# Tuning a minibinder against a CheW-like protein

Target, a CheW-like domain-containing protein from Prochlorothrix hollandica: MLMLICQIKSHWYALEATHVVEVIPRVPLRQVPNTPPYIAGLLNYRGTIVPIIDLSILIENETPSQPYLSTRIIMIRYQVAGHQAWQSLGLIAEQVTETLNPSAKDIKPLNLETQGSDYLGGMILNDRGMVQCIDLDKLFVFLRSDTLLTALTPPPSLAPSP

Starting binder, 93 residues: GKLTKEEKRKLAKKLLKAYMDYQLKDEVEFMKEKFGIKLDKKLVEKLKKKYFKEAYQGYKESDGEDEFEIEVFAHLLTALWKIAEELKEAINQ

Predicted structure:
């Protein structure tokens, strides 16, 4: 299972690389007032309007991600199980470093006092220490259930032409 | 071509309606299938009509600040989130 490693504040996270379209530099976003604080804004990504999530706020419950030179937006395209439409999302991380290919046995069950977040999966021990896995399917489900409607899916009649 | 202000307003209204109709129908089905939660369809329709009007008014007040599509989506996202908050409150009662 190929995993992308990223840093959010002082902690290391991993997510399945198969859903990553690309990693881009932090660019200006259209801020949207009166949305959850973890919505950093909107981006016109190759003709599609994509919501951008600030993982420092969502996962760490901290201040917004710092605009370091290393700060990136991880562009994701995902199809939630049992749903036909593809979902697009951007995730801000303060560093994106490398990929790992851990086996299932290398991922240890999570047993943290902060086990309130359904989308946090097992842990990987590597040279950086403990790396927290993010389950993208559960993350998309959480975002939709927490706000009911955070993912923007184009109607088929309005989808852009290839 | 370049659209006039009036043409942009007509298109924005059409896009807001189409996106809200689709997103809310999709969300009703998703919540039922994923969590077994049946959203009150009459409440969803009431909130959709209320916040569609607000979104379109907000678009008209803010047009020209950014690119056309991103302006429409900013007001769409605000409206969807307000609907989500009211639905969440209704579920918790």
């Amino acid at each position: 299972m190929l995993m992308l490693i990223c840093q959010i504040k002082s902690h290391w996270y991993a997510l399945e690389a198969t859903h990553v379209v690309e990693v881009i530099p932090r660019v200006p976003l259209r801020q949207v007032p009166n949305t959850p604080p973890y919505i950093a804004g909107l981006l016109n990504y190759r003709g599609t309007i994509v919501p951008i999530i600030d993982l420092s706020i969502l996962i760490e419950n901290e201040t917004p991600s710092q605009p370091y030179l290393s700060t990136r937006i991880i562009m994701i395209r995902y199809q939630v199980a049992g749903h036909q439409a593809w979902q697009s999302l951007g995730l801000i991380a303060e560093q994106v470093t490398e990929t790992l290919n851990p086996s299932a046995k290398d991922i240890k069950p999570l047993n943290l006092e902060t086990q309130g977040s359904d989308y946090l999966g097992g842990m990987i021990l590597n040279d950086r220490g403990m790396v927290q896995c993010i389950d993208l399917d559960k993350l998309f489900v959480f975002l939709r259930s927490d706000t009911l409607l955070t993912a923007l899916t184009p109607p088929p009649s309005l989808a852009p032409s290839p | 071509g370049k659209l006039t202000k009036e043409e942009k307003r007509k298109l924005a209204k059409k896009l807001l309606k189409a996106y809200m109709d689709y997103q809310l129908k999709d969300e009703v089905e998703f919540m039922k299938e994923k969590f077994g939660i049946k959203l009150d369809k009459k409440l969803v329709e009431k909130l959709k009509k209320k916040y569609f009007k607000e979104a379109y008014q907000g678009y008209k007040e803010s047009d020209g600040e950014d690119e056309f599509e991103i302006e429409v989506f900013a007001h769409l996202l605000t409206a969807l989130w307000k609907i989500a908050e009211e639905l969440k409150e209704a579920i918790n009662q």

Binder helix 1 lies along the target's V141–L152 helical region and proline-rich tail. Helix 3 covers target R30–P36, strand residues L42–N44 and I49, and D146–L148. All structures and binding effects here are computed, not measured.

## Step 1. K34->D + F35->Q + E71->P

Binder K34 and F35 rest on target V141 and S145, while E71 forms a salt bridge with target R30. The calculation disfavors the set. The bridge and V141 contact disappear, Q35 only grazes S145, and proline may distort helix 3.

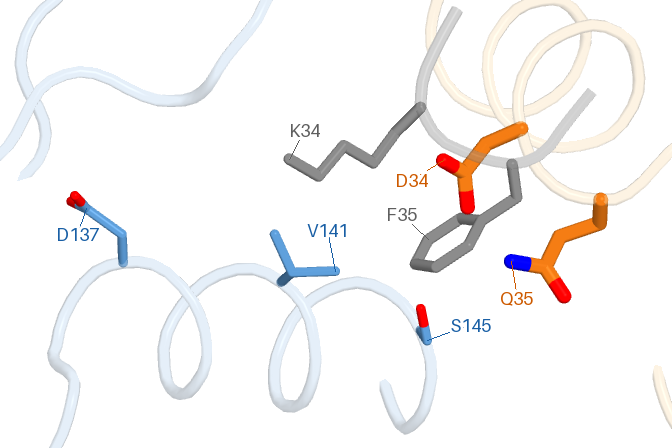
F35->Q and K34->D near target V141 and S145, with old side chains gray, new ones orange and target residues blue. The close-ups each come from a single predicted structure, whose polar contacts are dashed; the discussion ignores those that don't recur across predictions.

## Step 2. Y19->E + D66->L + L80->Y

Binder Y19 lies against target T153–P155, D66 pairs with target R30, and L80 skims target T147 and L152. These substitutions are predicted to diminish binding sharply. No reliable pose emerges, so any explanation is tentative, but glutamate seems a poor partner for prolines.

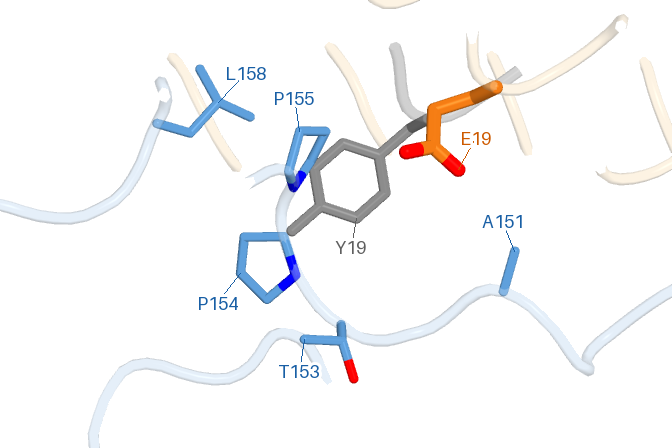
Y19->E beside target T153, P154 and P155.

## Step 3. L15->I + Q57->E + I70->L

Binder L15 grazes target L158, Q57 has no stable contact, and I70 sits among target R30, L42, L43 and I49. The calculation favors this trio, which becomes the current lead. L70 also reaches target N44, while binder L80 and I83 gain target A151 and L148. Leucine may seat helix 3 better, though its contribution is not isolated.

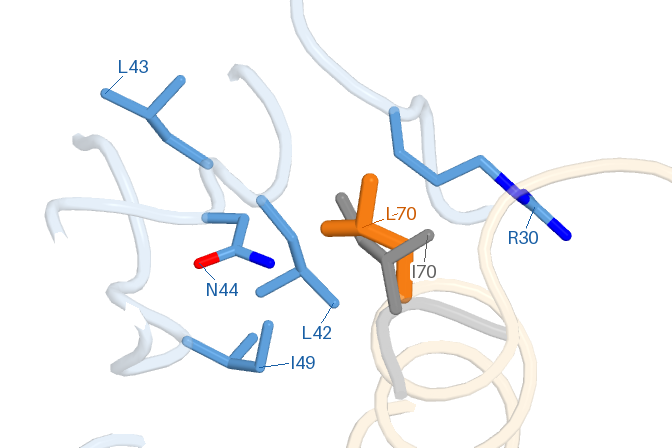
I70->L among target R30, L42, L43, N44 and I49.

## Step 4. A74->I + L80->H + K88->R

Binder A74 touches target R30 and V32, L80 meets target L148 and A151, and K88 bonds to target D146's side chain and backbone. The combination is predicted to diminish binding. H80 loses L148, and R88 barely reaches D146 despite its charge. I74 gains no partners, and its bulk may explain the loss of binder E71's salt bridge.

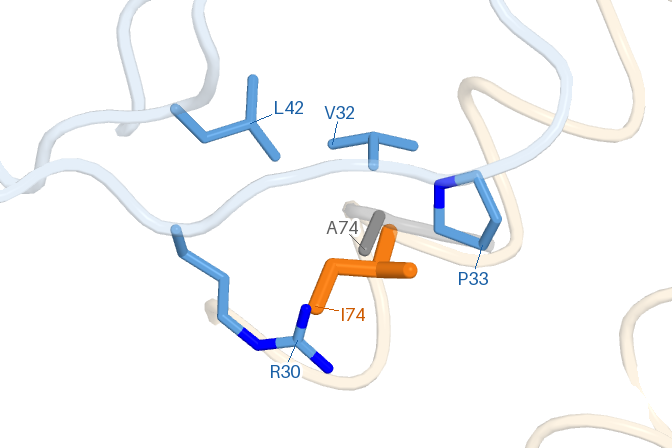
A74->I near target R30 and V32.

## Step 5. Q23->N + E27->Y + A84->S

Binder Q23 touches target A151, E27 pairs with target R144 and touches L148, and A84 meets target T147 and L148. Predicted to boost binding, this set becomes the current lead. N23 hydrogen-bonds to the target backbone at A151 and T153. Y27 trades the salt bridge for packing and a backbone bond at target S145, while S84 keeps L148. Satisfying exposed backbone groups plausibly helps.

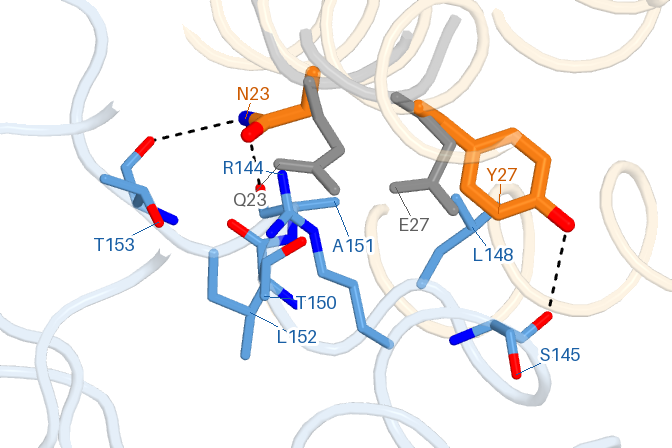
Q23->N and E27->Y near target S145, L148, A151 and T153.

## Step 6. N23->Q + T78->I + S84->A

Binder N23 bonds to the backbone of target A151 and T153, T78 to that of target P33, and S84 touches target L148. The calculation is essentially indifferent, so the current lead stays. Q23 now makes both bonds, suggesting either amide can serve. I78 exchanges its bond for packing on target V32.

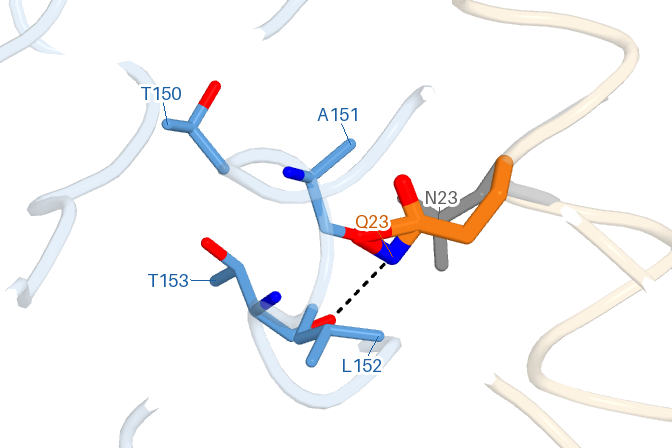
N23->Q beside target A151 and T153.

## Step 7. F35->W + L70->Y + F73->L

Binder F35 touches target S145, L70 occupies the target's L42/L43/I49 patch, and F73 also meets I49. The result is strongly disfavored by the calculation. W35 bonds to S145, Y70 bonds to target N44's backbone, and L73 retains I49, so contacts explain little. Binder E67 does lose its N44 bond, perhaps through crowding.

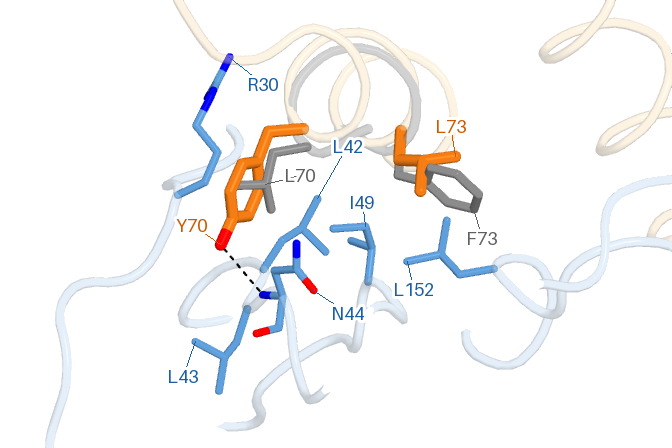
L70->Y and F73->L near target L42, N44 and I49.

## Step 8. F30->E + E67->L + W81->M

Binder F30 covers target R144 and S145, E67 bonds to target N44, and W81 lies on target T35, P36 and T147. The trio is predicted to diminish binding greatly. M81 keeps its partners, but L67 cannot supply the hydrogen bond. E30 gains an R144 salt bridge, probably too little to offset lost helix 1 contacts at S145.

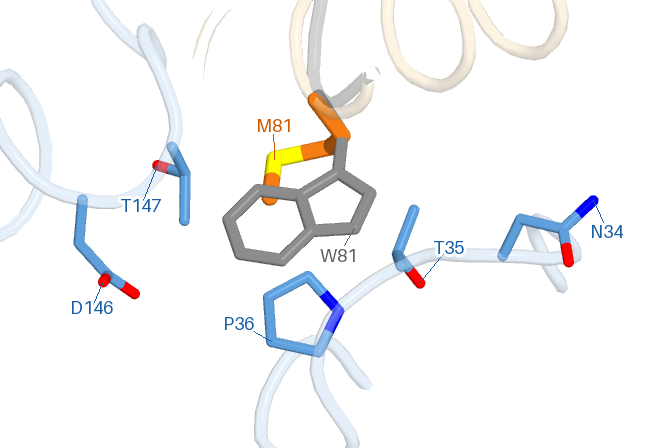
W81->M against target T35, P36 and T147.

## Step 9. E67->R + L70->Q + K82->N

Binder E67 and L70 engage the target strands, and K82 brushes target N34. The calculation heavily disfavors these substitutions. R67 and N82 find no lasting partners, and Q70 retains only target R30. A polar amide likely suits the greasy L42/L43/I49 patch poorly.

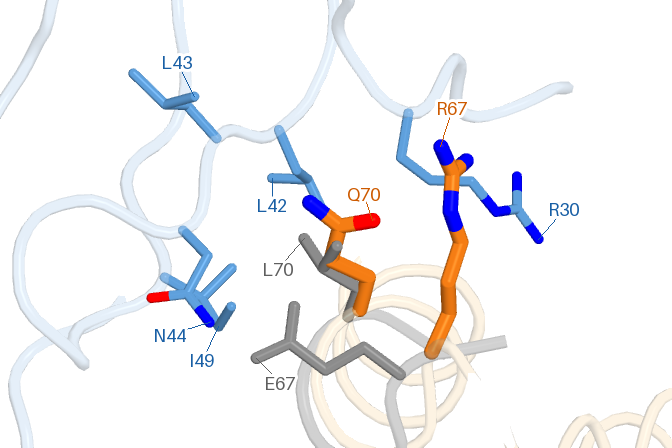
L70->Q and E67->R near target R30, L42, N44 and I49.

## Step 10. Y22->P + L80->V + S84->E

Binder Y22 rests on target P155 and P156, while L80 and S84 flank target L148. This set is predicted to diminish binding severely. V80 adds target L149 and E84 bonds to target T147 and L148, but P22 loses the tail and probably disrupts helix 1.

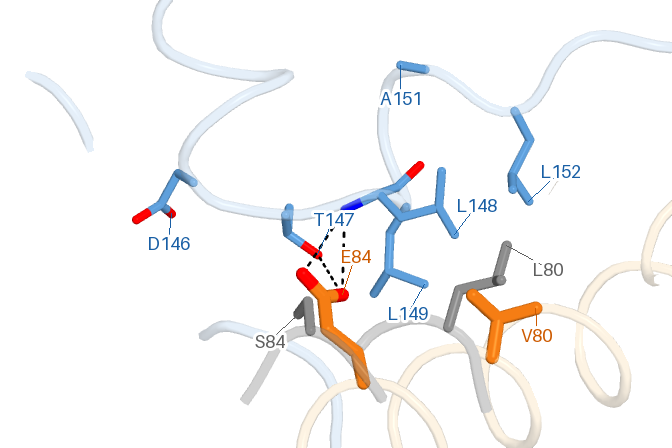
S84->E and L80->V around target T147, L148 and L149.

## Step 11. N23->D + M31->V + S84->D

Binder N23 bonds to the target backbone, M31 touches target S145, and S84 meets target L148. The variant is strongly disfavored by the calculation. D23, lacking a side-chain donor, loses both bonds, and V31 and binder Y27 leave S145. D84 keeps L148 but may be repelled by nearby target D146.

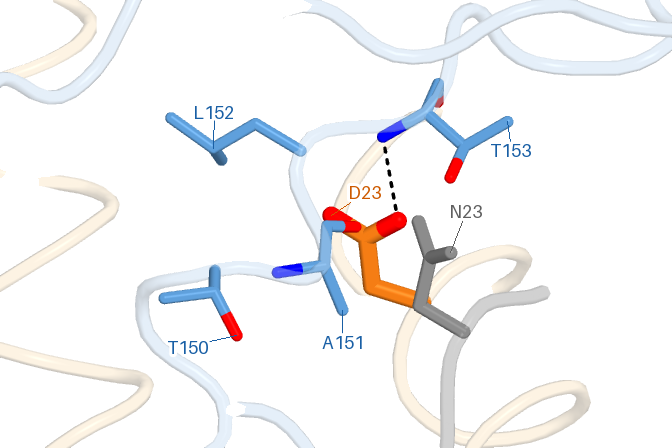
N23->D beside target A151 and T153.

## Step 12. N23->F + M31->I + L70->F

Binder N23 holds target A151 and T153, M31 meets target S145, and L70 covers the strand patch. The calculation predicts greatly diminished binding. F23 packs on target A151 and L152 but cannot hydrogen-bond, and I31 loses contact. As with tyrosine, a ring at 70 coincides with binder E67 losing target N44, again suggesting crowding.

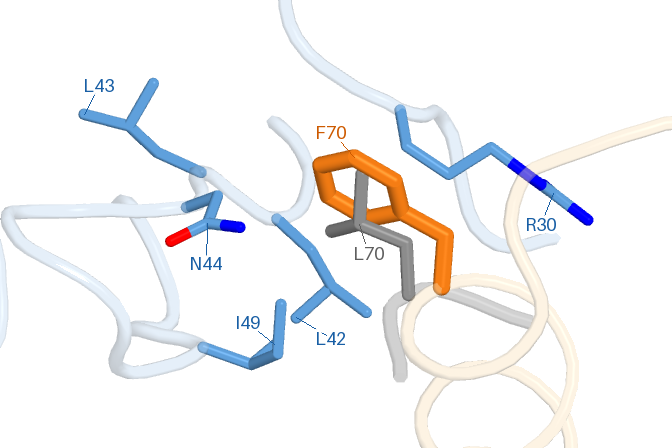
L70->F among target R30, L42, N44 and I49.

## Step 13. N23->H + T78->I + W81->F

Binder N23 and T78 bond to the target backbone, and W81 covers target T35, P36 and T147. The calculation favors this set, making it the current lead. H23 preserves both bonds and adds packing on target T153. I78 swaps its bond for target V32, F81 adds target N34, and binder L77 reaches target I39. Since I78 also appeared in neutral step 6, H23 or F81 may matter more.

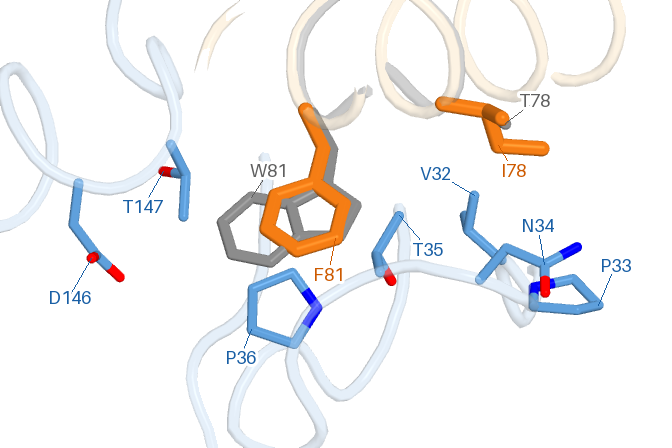
W81->F and T78->I along target V32–P36 and T147.

## Step 14. Y19->F + F35->Q + K88->E

Binder Y19 spans target L152–P155 and L158, F35 covers target V141 and S145, and K88 pairs with target D146. Together, the substitutions are predicted to diminish binding sharply. F19 keeps every partner, so the likelier causes are Q35's lost packing and E88, whose charge should repel D146.

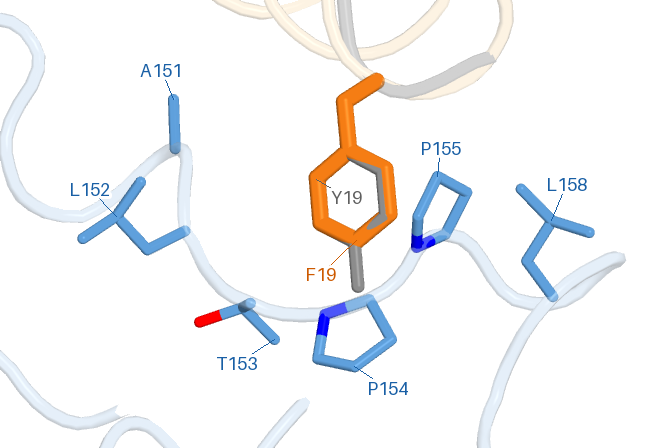
Y19->F against target L152–P155 and L158.

## Step 15. L70->Y + A74->I + K88->V

Binder L70 sits on the strand patch, A74 meets target R30 and V32, and K88 holds target D146. The calculation strongly disfavors the combination. V88 releases D146. Y70 bonds to target N44's backbone and I74 keeps its partners, yet their bulk may shift helix 3, as binder L77 and L80 lose target I39 and A151.

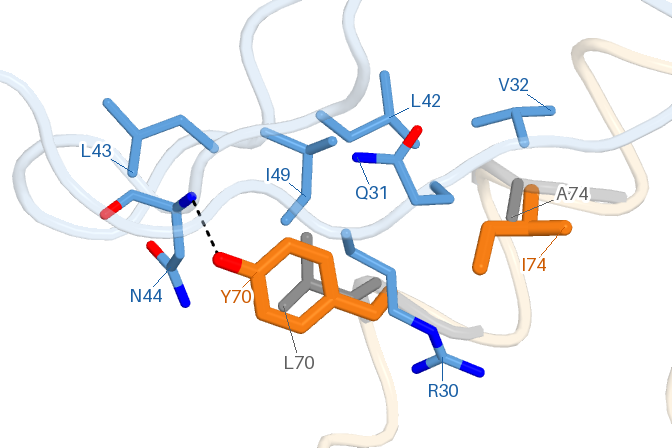
L70->Y and A74->I near target R30, V32 and N44.

## Step 16. Y22->V + E69->L + F81->M

Binder Y22 touches target P155 and P156, E69 meets target I49, and F81 covers target N34–P36 and T147. This trio is predicted to diminish binding. L69 retains I49, but V22 loses the tail and M81 loses N34. Flat rings probably cover these proline-containing surfaces better.

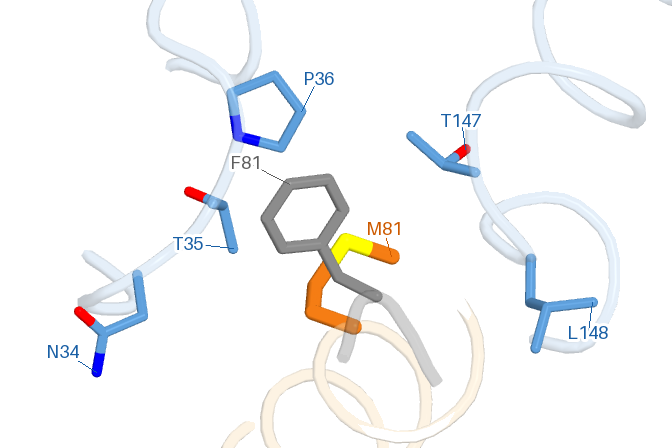
F81->M beside target N34, T35, P36 and T147.

## Step 17. Y27->D + E71->P + L77->A

Binder Y27 engages target S145 and L148, E71 pairs with target R30, and L77 nestles among target V32, T35, I39 and L149. The set is heavily disfavored by the calculation. The pose changes, with D27 pairing with target R26 and R72, and A77 touching target V23 and V96. Removing two large side chains and putting proline in helix 3 likely undermines the original fit.

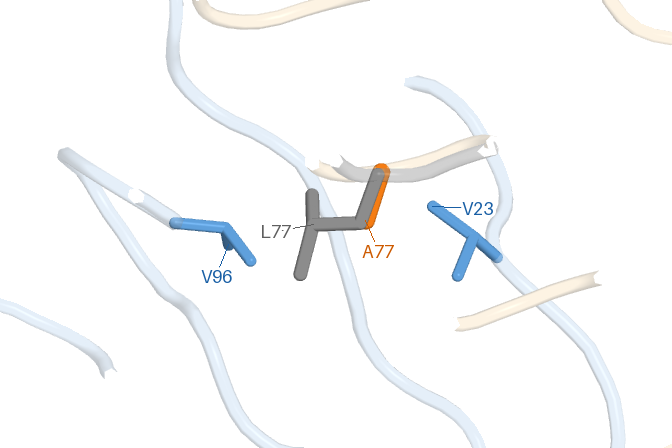
L77->A near target V23 and V96, with the old binder overlaid on the new pose.

## Step 18. H23->L + E67->D + F73->Y

Binder H23 bonds to target A151 and T153, E67 bonds to target N44, and F73 touches target I49 and L152. The calculation disfavors these substitutions. D67 keeps its bond, but Y73 loses L152, and L23 loses both backbone bonds, probably loosening the hold on the tail.

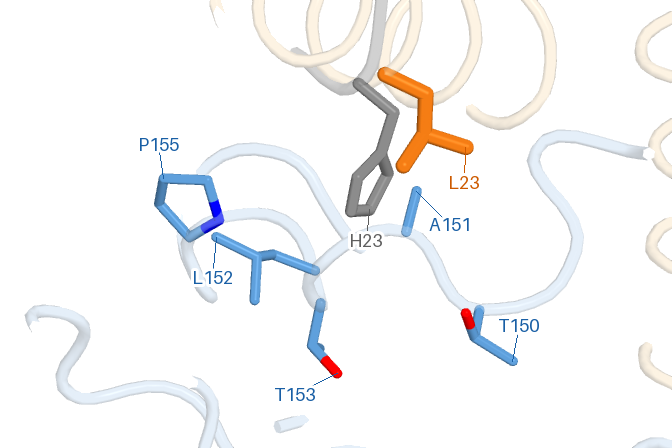
H23->L near target A151 and T153.

## What this target wants

The best design, from step 13, has a confidently modelled interface and is strongly favored over the start by the calculation.

Final sequence: GKLTKEEKRKLAKKILKAYMDYHLKDYVEFMKEKFGIKLDKKLVEKLKKKYFKEAYEGYKESDGEDEFELEVFAHLLIALFKISEELKEAINQ

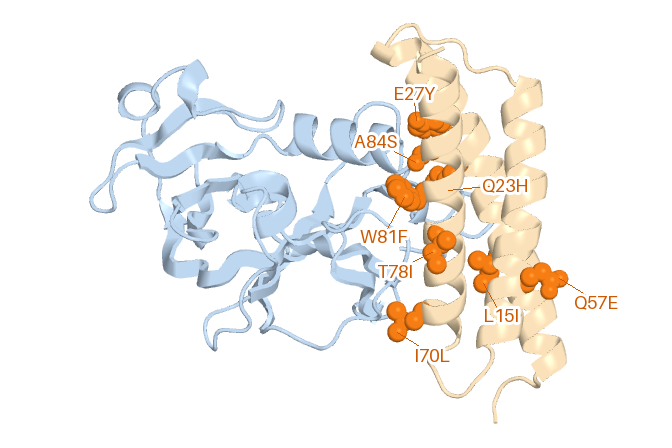
The final complex, with the target pale blue, the binder pale orange and substituted side chains as orange spheres.

Substitutions came in groups, so individual preferences are inferences. On binder helix 1, the predictions favor aromatics at 19 and 22 against the target's proline-rich tail, and at 27, 30 and 35 along target V141–L148. Position 23 suits histidine or an amide that can bond to the backbone of target A151 and T153.

On helix 3, they favor leucine at 70 on the strand patch, hydrophobic packing at 73, 77 and 80, an aromatic at 81 over target P36, and small residues at 74 and 84. Around this core, binder E67, E71 and K88 meet target N44, R30 and D146.

The predictions argue against prolines within these helices, rings or glutamine at 70, side chains without a hydrogen-bond donor at 23, and acids at 84 or 88 near target D146.